The starting design is a 73-residue minibinder set against a polymerase nucleotidyl transferase domain-containing protein from Thermoprotei.

The target, possibly one domain of that protein: MVSNVSGRLSRDTVVVTLRDRLRDLPDFVRAVLLFGSVARNEADERSDIDLLVLHEGLRISNIVERRRVLYKLVMDRIGDIYDAVTLLDMELKDFIKPRTITPLLLNIYQDAIVIIDRIGHLEQFLSHVRRRICEVGLVRVKDGKAYYWILPKPMQRIQIL

The starting design: QPRPSFLFVSNDDKDNPEIVFANAPPTNVKTDLDKDGKKLTITLTVEGKNYEVIFERDKDGDFRLKSIEEKKQ

Computed backbone of the complex, before any changes:
Amino acid sequence: MVSNVSGRLSRDTVVVTLRDRLRDLPDFVRAVLLFGSVARNEADERSDIDLLVLHEGLRISNIVERRRVLYKLVMDRIGDIYDAVTLLDMELKDFIKPRTITPLLLNIYQDAIVIIDRIGHLEQFLSHVRRRICEVGLVRVKDGKAYYWILPKPMQRIQIL
Amino acid sequence: QPRPSFLFVSNDDKDNPEIVFANAPPTNVKTDLDKDGKKLTITLTVEGKNYEVIFERDKDGDFRLKSIEEKKQ
């Protein structure tokens, strides 16, 4: 598929840039994942770069304060190139063993590209989850720029982890 | 088109939680907690079908999904 977005927001360019610029994030950052329209190679000129930061041992309990700290760490490294960045964060344990799977998390599992992986197993984890999503029959449907999920036999117990 | 809703629960296997997926938002949601605070019964409607969902509190105090049954009117 050929992207119609400018070169600086193409998936390959963003991935290379992020991997280069985010190498030296503090040790409590265990991983960084690219998701959203850039990761799907569907970005346009108005698209944000969507990042999920996975961390361990970050002792900031207030979510707003924590995201401001993480956003500054990221923007100090990429803000000269990218100014439209959306940042989410999760404890690593909650990404790997979530108690709840939302449509957002399901989309991240399906779309994510690994930028930083200090755990060494995230590609294998994502490949496993994607296989499970297919096996249980979850199907994602595009409606305009939005996506939603359906299950042909709903209201059944399924496992994707 | 209505967006799908998820009903997400954990089970006794902490390493591989189960999820319940609904293709549309539930309606007519009613909850009932028994007098001992141990059994939570939820009735709801999804796409014209009525369901009864039962959770029971485990020894650690967490509600666990015990059953999902379609109820006939």
């Amino acid at each position: 598929m050929v992207s119609n977005v400018s070169g600086r927001l193409s998936r390959d360019t963003v991935v290379v840039t992020l991997r280069d610029r985010l190498r030296d994030l503090p040790d409590f950052v265990r991983a960084v994942l690219l998701f959203g329209s850039v990761a799907r190679n569907e970005a346009d000129e108005r698209s944000d770069i969507d990042l999920l930061v996975l961390h361990e041992g970050l002792r900031i309990s207030n979510i707003v304060e924590r995201r401001r700290v993480l956003y500054k760490l990221v923007m100090d490294r990429i803000g000269d190139i990218y100014d439209a960045v959306t940042l989410l964060d999760m404890e690593l344990k909650d990404f790997i063993k979530p108690r709840t799977i939302t449509p957002l998390l399901l989309n991240i599992y399906q779309d994510a590209i690994v930028i930083i992986d200090r755990i060494g197993h995230l590609e294998q984890f994502l490949s496993h989850v994607r296989r499970r999503i297919c096996e249980v029959g979850l199907v994602r449907v595009k409606d305009g720029k939005a996506y939603y999920w359906i299950l042909p036999k709903p209201m059944q117990r399924i496992q994707i982890l | 088109q209505p967006r799908p809703s998820f009903l997400f629960v954990s089970n006794d296997d902490k390493d591989n939680p189960e999820i319940v997926f609904a293709n549309a938002p539930p309606t007519n949601v009613k909850t009932d907690l028994d007098k001992d605070g141990k059994k939570l019964t939820i009735t709801l409607t999804v796409e014209g079908k009525n369901y009864e969902v039962i959770f029971e509190r485990d020894k650690d105090g967490d509600f666990r999904l015990k059953s999902i049954e379609e109820k006939k009117q």

The binder lies mostly against target loops. Its second strand runs along target M155 to L161, with I19 and F21 making backbone hydrogen bonds, while binder F6 and F8 rest on target I101 to P103. Residues numbered above 73 are always the target's, and the others named here are the binder's.

All structures and binding outcomes here are computed, not measured. Each mutant is compared with its parent, the best design so far.

## Position 16

Does N to R at position 16 hurt binding? Yes, predicted binding suffers badly. In the parent's second strand, N16 lies against target Q159 and hydrogen-bonds to the backbone of L161. With arginine, no reliable pose emerges, perhaps because the long, charged side chain cannot reproduce that fit.

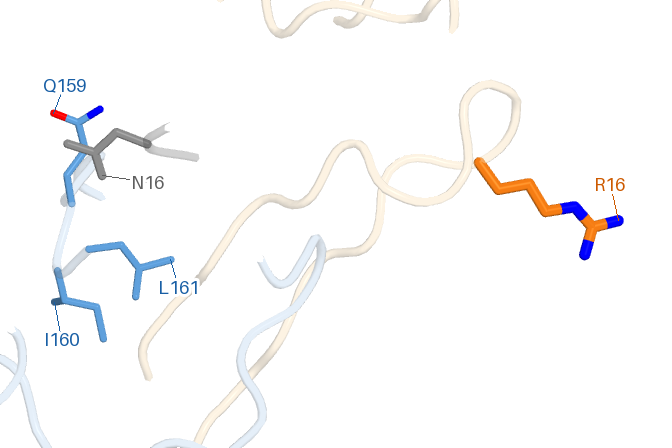
N to R at position 16 is overlaid on the parent's pose near Q159, I160 and L161, with the old side chain gray, the new one orange and target residues blue. The close-ups each come from a single predicted structure, whose polar contacts are dashed; a bond that most other predictions lack is treated as absent in the text.

## Position 8

Is F to Y at position 8 tolerated without loss of affinity? No, predicted affinity falls sharply. F8, in the first strand, rests on target I101 and T102. The mutant cannot be placed with confidence, suggesting that an added hydroxyl suits this contact poorly.

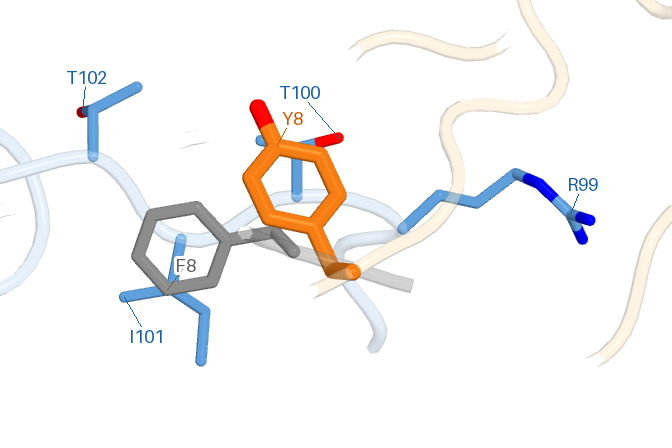
F to Y at position 8 is overlaid on the parent's pose beside target R99 to T102.

## Position 11

Is N to L at position 11 an upgrade or a downgrade for binding? A predicted upgrade, and this mutant becomes the parent. N11, in the first strand, has no lasting target contact, whereas leucine meets R99, plausibly along the arginine's hydrocarbon stem. Binder D12 gains a hydrogen bond to target Q159 as N16 lets go of it, and P17 reaches target I101.

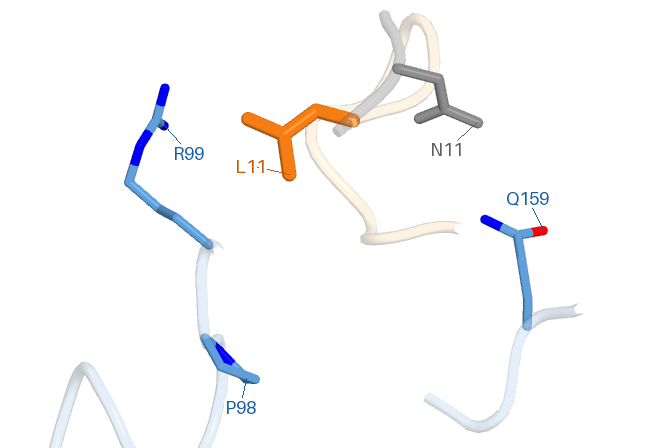
N to L at position 11 appears with target P98, R99 and Q159.

## Position 5

Would S to Q at position 5 tighten or loosen the grip on the target? Loosen it greatly, the prediction says. Loop residue S5 has no regular partner, while glutamine touches target Y148 and W149 and hydrogen-bonds to the W149 backbone. However, binder F6 loses target I101, T102 and P103, which may outweigh the gain.

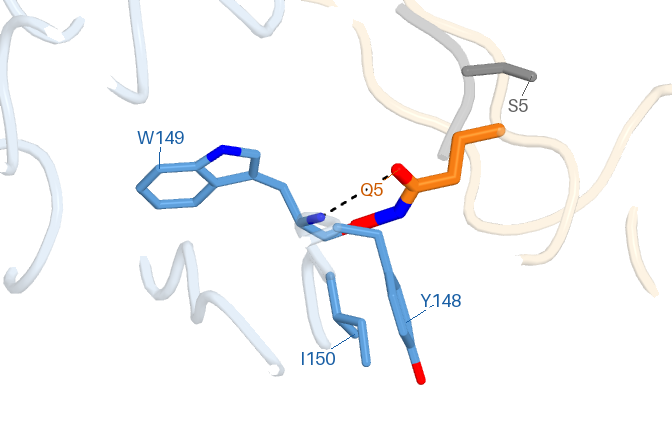
S to Q at position 5 appears with target Y148, W149 and I150.

## Position 22

Does A to F at position 22 hurt binding? Yes, modelled binding is much worse. Loop residue A22 only grazes target P154 and M155. Phenylalanine leaves the pose uncertain, possibly because its rigid ring does not fit there.

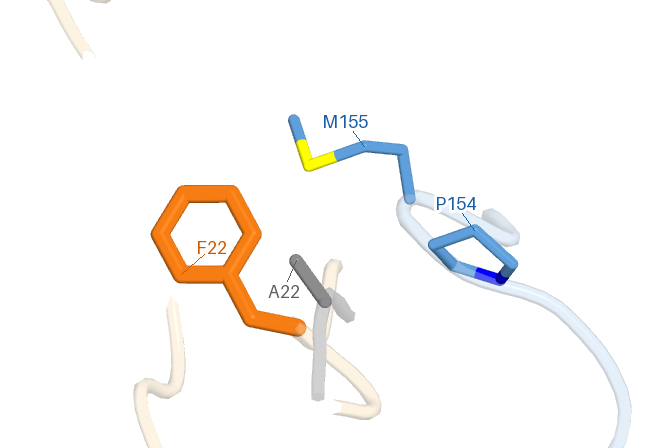
A to F at position 22 appears with target P154 and M155.

## Position 44

Is L to V at position 44 tolerated without loss of affinity? No, a large loss is predicted. L44, in the fourth strand, only brushes target M155, yet the mutant has no dependable pose. So faint a contact does not explain the result.

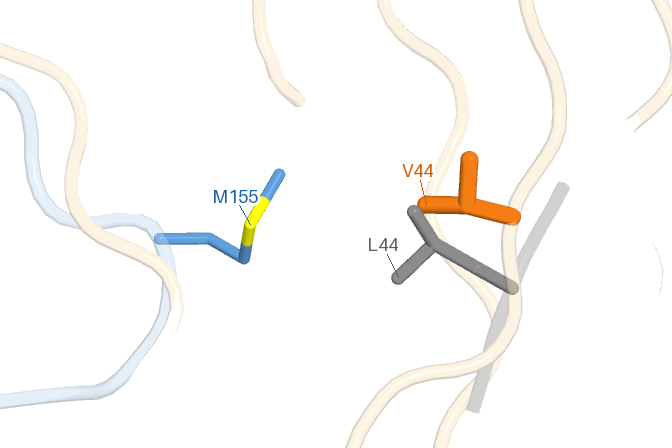
L to V at position 44 is shown beside target M155.

## Position 7

Is L to V at position 7 an upgrade or a downgrade for binding? A steep predicted downgrade. L7, in the first strand, leans on target M155, while valine keeps no stable contact and is probably too short. Binder F6 also loses target P103 and L106.

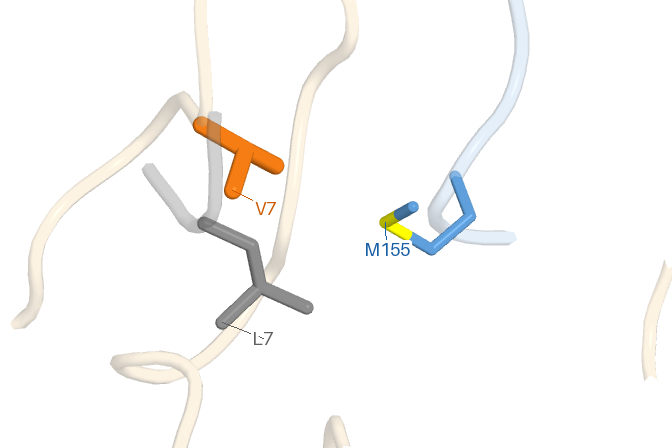
L to V at position 7 is shown with target M155.

## Position 44 again

Would L to F at position 44 tighten or loosen the grip? It is predicted to loosen it greatly. Leucine's light touch on target M155 gives way to an uncertain pose. Since smaller and larger side chains both fare badly, leucine may support the binder's own fold.

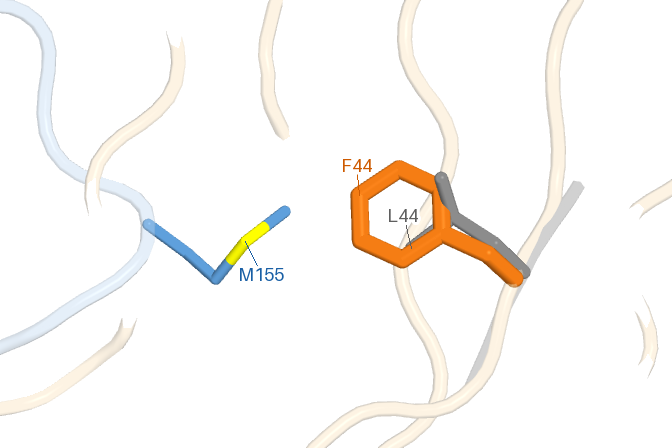
L to F at position 44 is overlaid on the parent's pose near target M155.

## Position 12

Does D to L at position 12 hurt binding? Yes, predicted binding drops steeply. D12, in the first strand, hydrogen-bonds to target Q159. A leucine side chain cannot do so, which may be why no convincing pose forms.

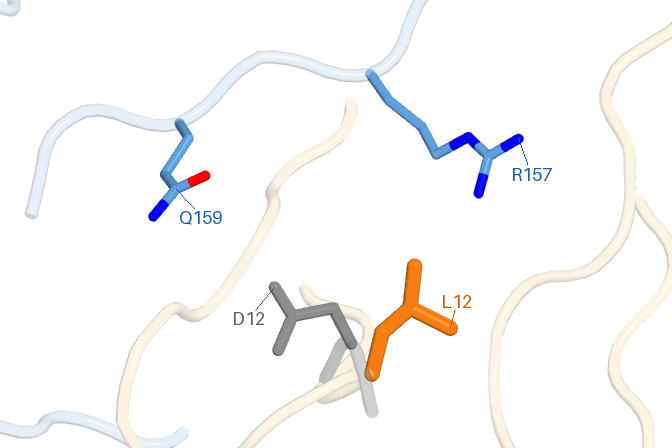
D to L at position 12 appears with target R157 and Q159.

## Position 21

Is F to Q at position 21 tolerated without loss of affinity? No, predicted affinity falls. F21, in the second strand, nestles among target L138, W149 and L151. Glutamine keeps the backbone bond to M155, touches I150 and L151, and hydrogen-bonds to the W149 backbone. That apparently does not repay the lost hydrophobic packing against L138 and W149.

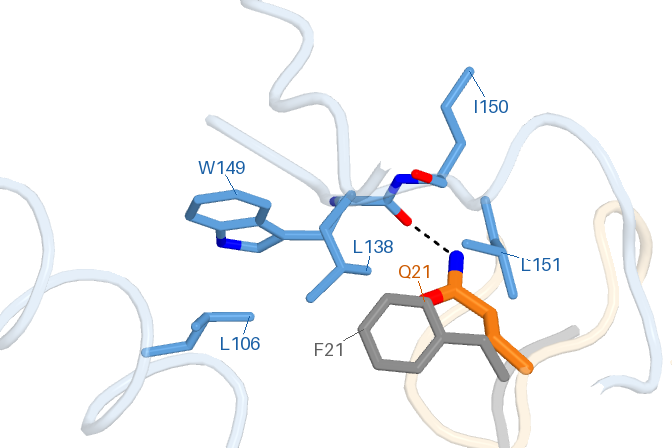
F to Q at position 21 appears with target L106, L138, W149, I150 and L151.

## Position 23

Is N to F at position 23 an upgrade or a downgrade for binding? A large computed downgrade. Loop residue N23 touches target I150 and hydrogen-bonds to the L151 backbone. The mutant has no trustworthy pose, perhaps because the ring cannot supply that bond.

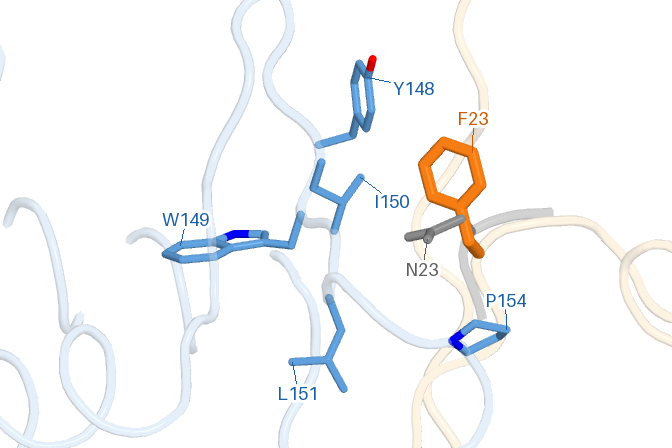
N to F at position 23 appears with target Y148 to L151 and P154.

## Position 22 again

Would A to L at position 22 tighten or loosen the grip? Tighten it, by prediction, so this mutant becomes the parent. Leucine settles against target M155, which alanine only skims, and may adapt to it better than phenylalanine does. Binder S5 and L7 gain target P103, and S5 hydrogen-bonds to the W149 backbone, while F6 loses I101, T102 and P103.

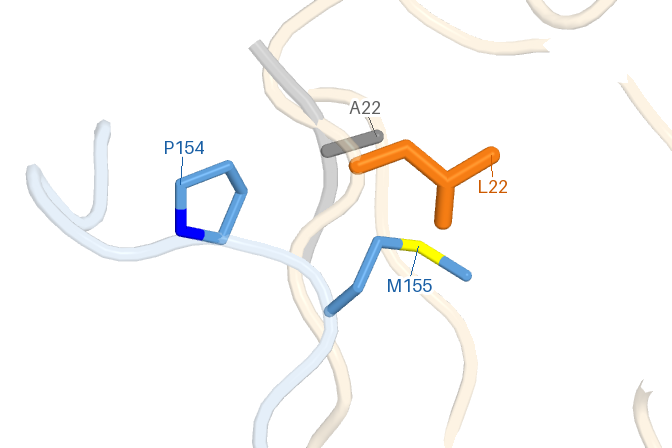
A to L at position 22 appears with target P154 and M155.

## Position 23 again

Does N to F at position 23 hurt binding with L22 next door? Yes, predicted binding is again far worse. N23 still holds target I150 and the L151 backbone in this parent, and replacing it again leaves the pose unresolved. The small polar amide seems to matter in both settings.

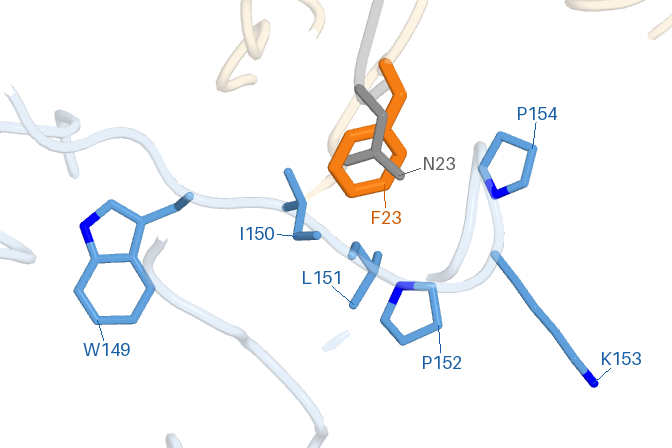
N to F at position 23 appears with target W149 to P154.

## Position 3

Is R to I at position 3 tolerated without loss of affinity? No, a heavy loss is expected. Loop residue R3 lies against target Y148 and hydrogen-bonds to it. Isoleucine holds no contact, probably lacking the reach and polarity. Binder P2 also leaves target A146, and although R64 moves away from the like-charged target R99, this does not compensate.

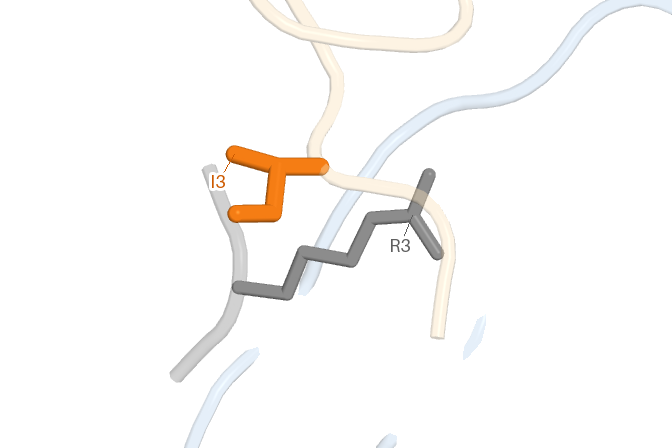
R to I at position 3 is shown with the parent overlaid on the new pose and no target residue near enough to draw.

## Positions 2 and 44

Is P to Y at position 2, together with L to K at position 44, an upgrade or a downgrade? A large downgrade in predicted binding. In the parent, loop residue P2 rests on target A146 and L44 grazes M155, but the mutant cannot be placed reliably. Earlier results make the loss of L44 a suspect, though neither mutation is tested alone.

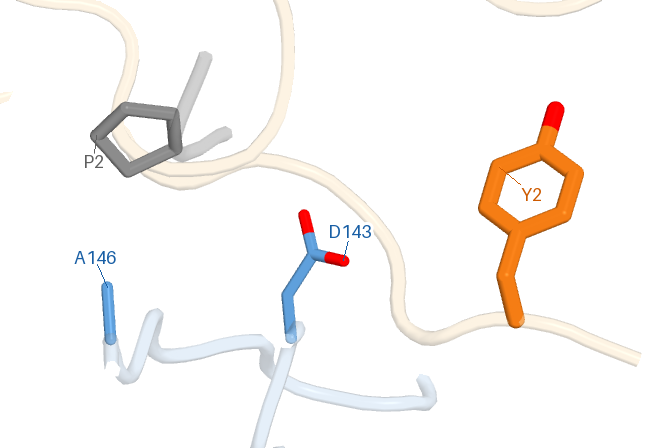
P to Y at position 2 is overlaid on the parent's pose near target D143 and A146.

## Positions 4 and 7

Would P to K at position 4, together with L to Y at position 7, tighten or loosen the grip? It is predicted to tighten, and both mutations are kept. Loop position 4 only brushes target Y148 before and after. Y7 retains leucine's contact with target P103 and adds hydrogen bonds to the backbone of I101 and T102. Binder F21 gains target I150, while P2 loses A146, S5 loses P103 and V9 loses I101. Tyrosine's hydroxyl offers a plausible explanation, but the two mutations' effects cannot be separated.

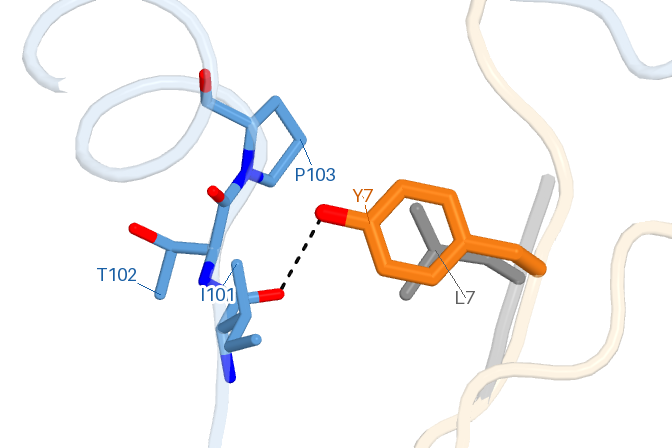
L to Y at position 7 appears with target I101, T102 and P103.

## Position 19

Does I to V at position 19 hurt binding? Yes, predicted binding weakens, and the parent stays. I19, in the second strand, sits among target I101, I158 and I160. Valine, one carbon smaller, keeps the backbone bond to I158 but packs only against I101, suggesting an underfilled hydrophobic patch. Binder Y7 also trades its hydrogen bonds for contact with T102, and F21 loses I150.

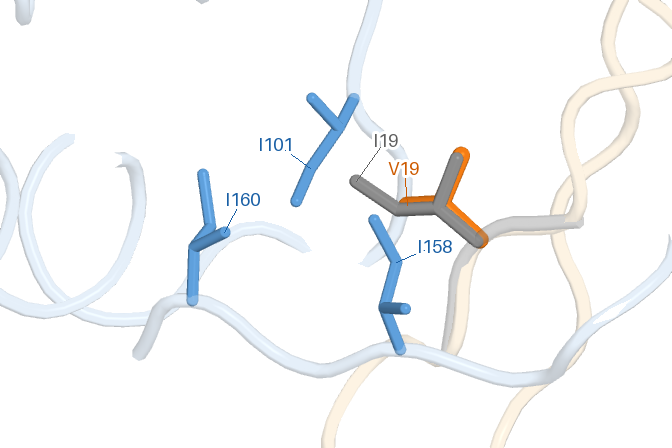
I to V at position 19 appears with target I101, I158 and I160.

## What the target wants

The best design overall: QPRKSFYFVSLDDKDNPEIVFLNAPPTNVKTDLDKDGKKLTITLTVEGKNYEVIFERDKDGDFRLKSIEEKKQ

It carries P to K at position 4, L to Y at position 7, N to L at position 11 and A to L at position 22. Its predicted binding is far better than the starting design's, and its interface is modelled with confidence.

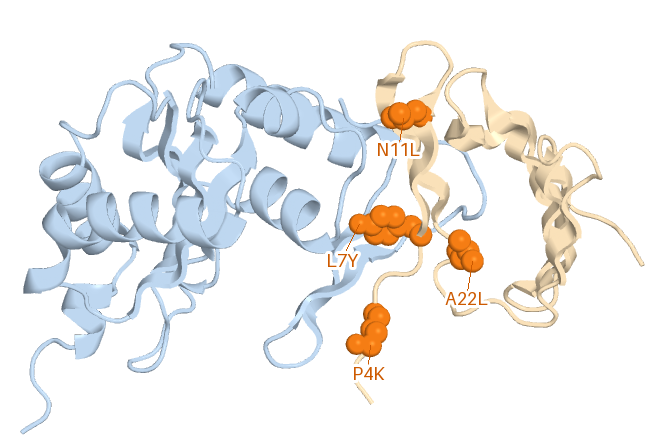
The final complex is shown with the target pale blue, the binder pale orange and the side chains that differ from the start as orange spheres.

The predictions favor a binder strand that pairs with the backbone of target M155 and I158 and supplies sizeable hydrophobic side chains: isoleucine at position 19 for the target's isoleucine cluster, and phenylalanine at 21 for the patch around L138, W149 and L151. They also favor leucine at 11 against target R99 and at 22 against M155.

Around these, they favor hydrogen-bonding side chains: binder R3 to target Y148, S5 to W149, D12 to Q159, N23 to L151, and Y7, tested only alongside K4, to I101 and T102.

They argue against shrinking positions 7 or 19 to valine, making 8 or 21 more polar, putting hydrophobic residues at 3, 12 or 23, placing phenylalanine at 22, or lengthening 5 to glutamine or 16 to arginine. L44 appears best left alone, even though it hardly meets the target.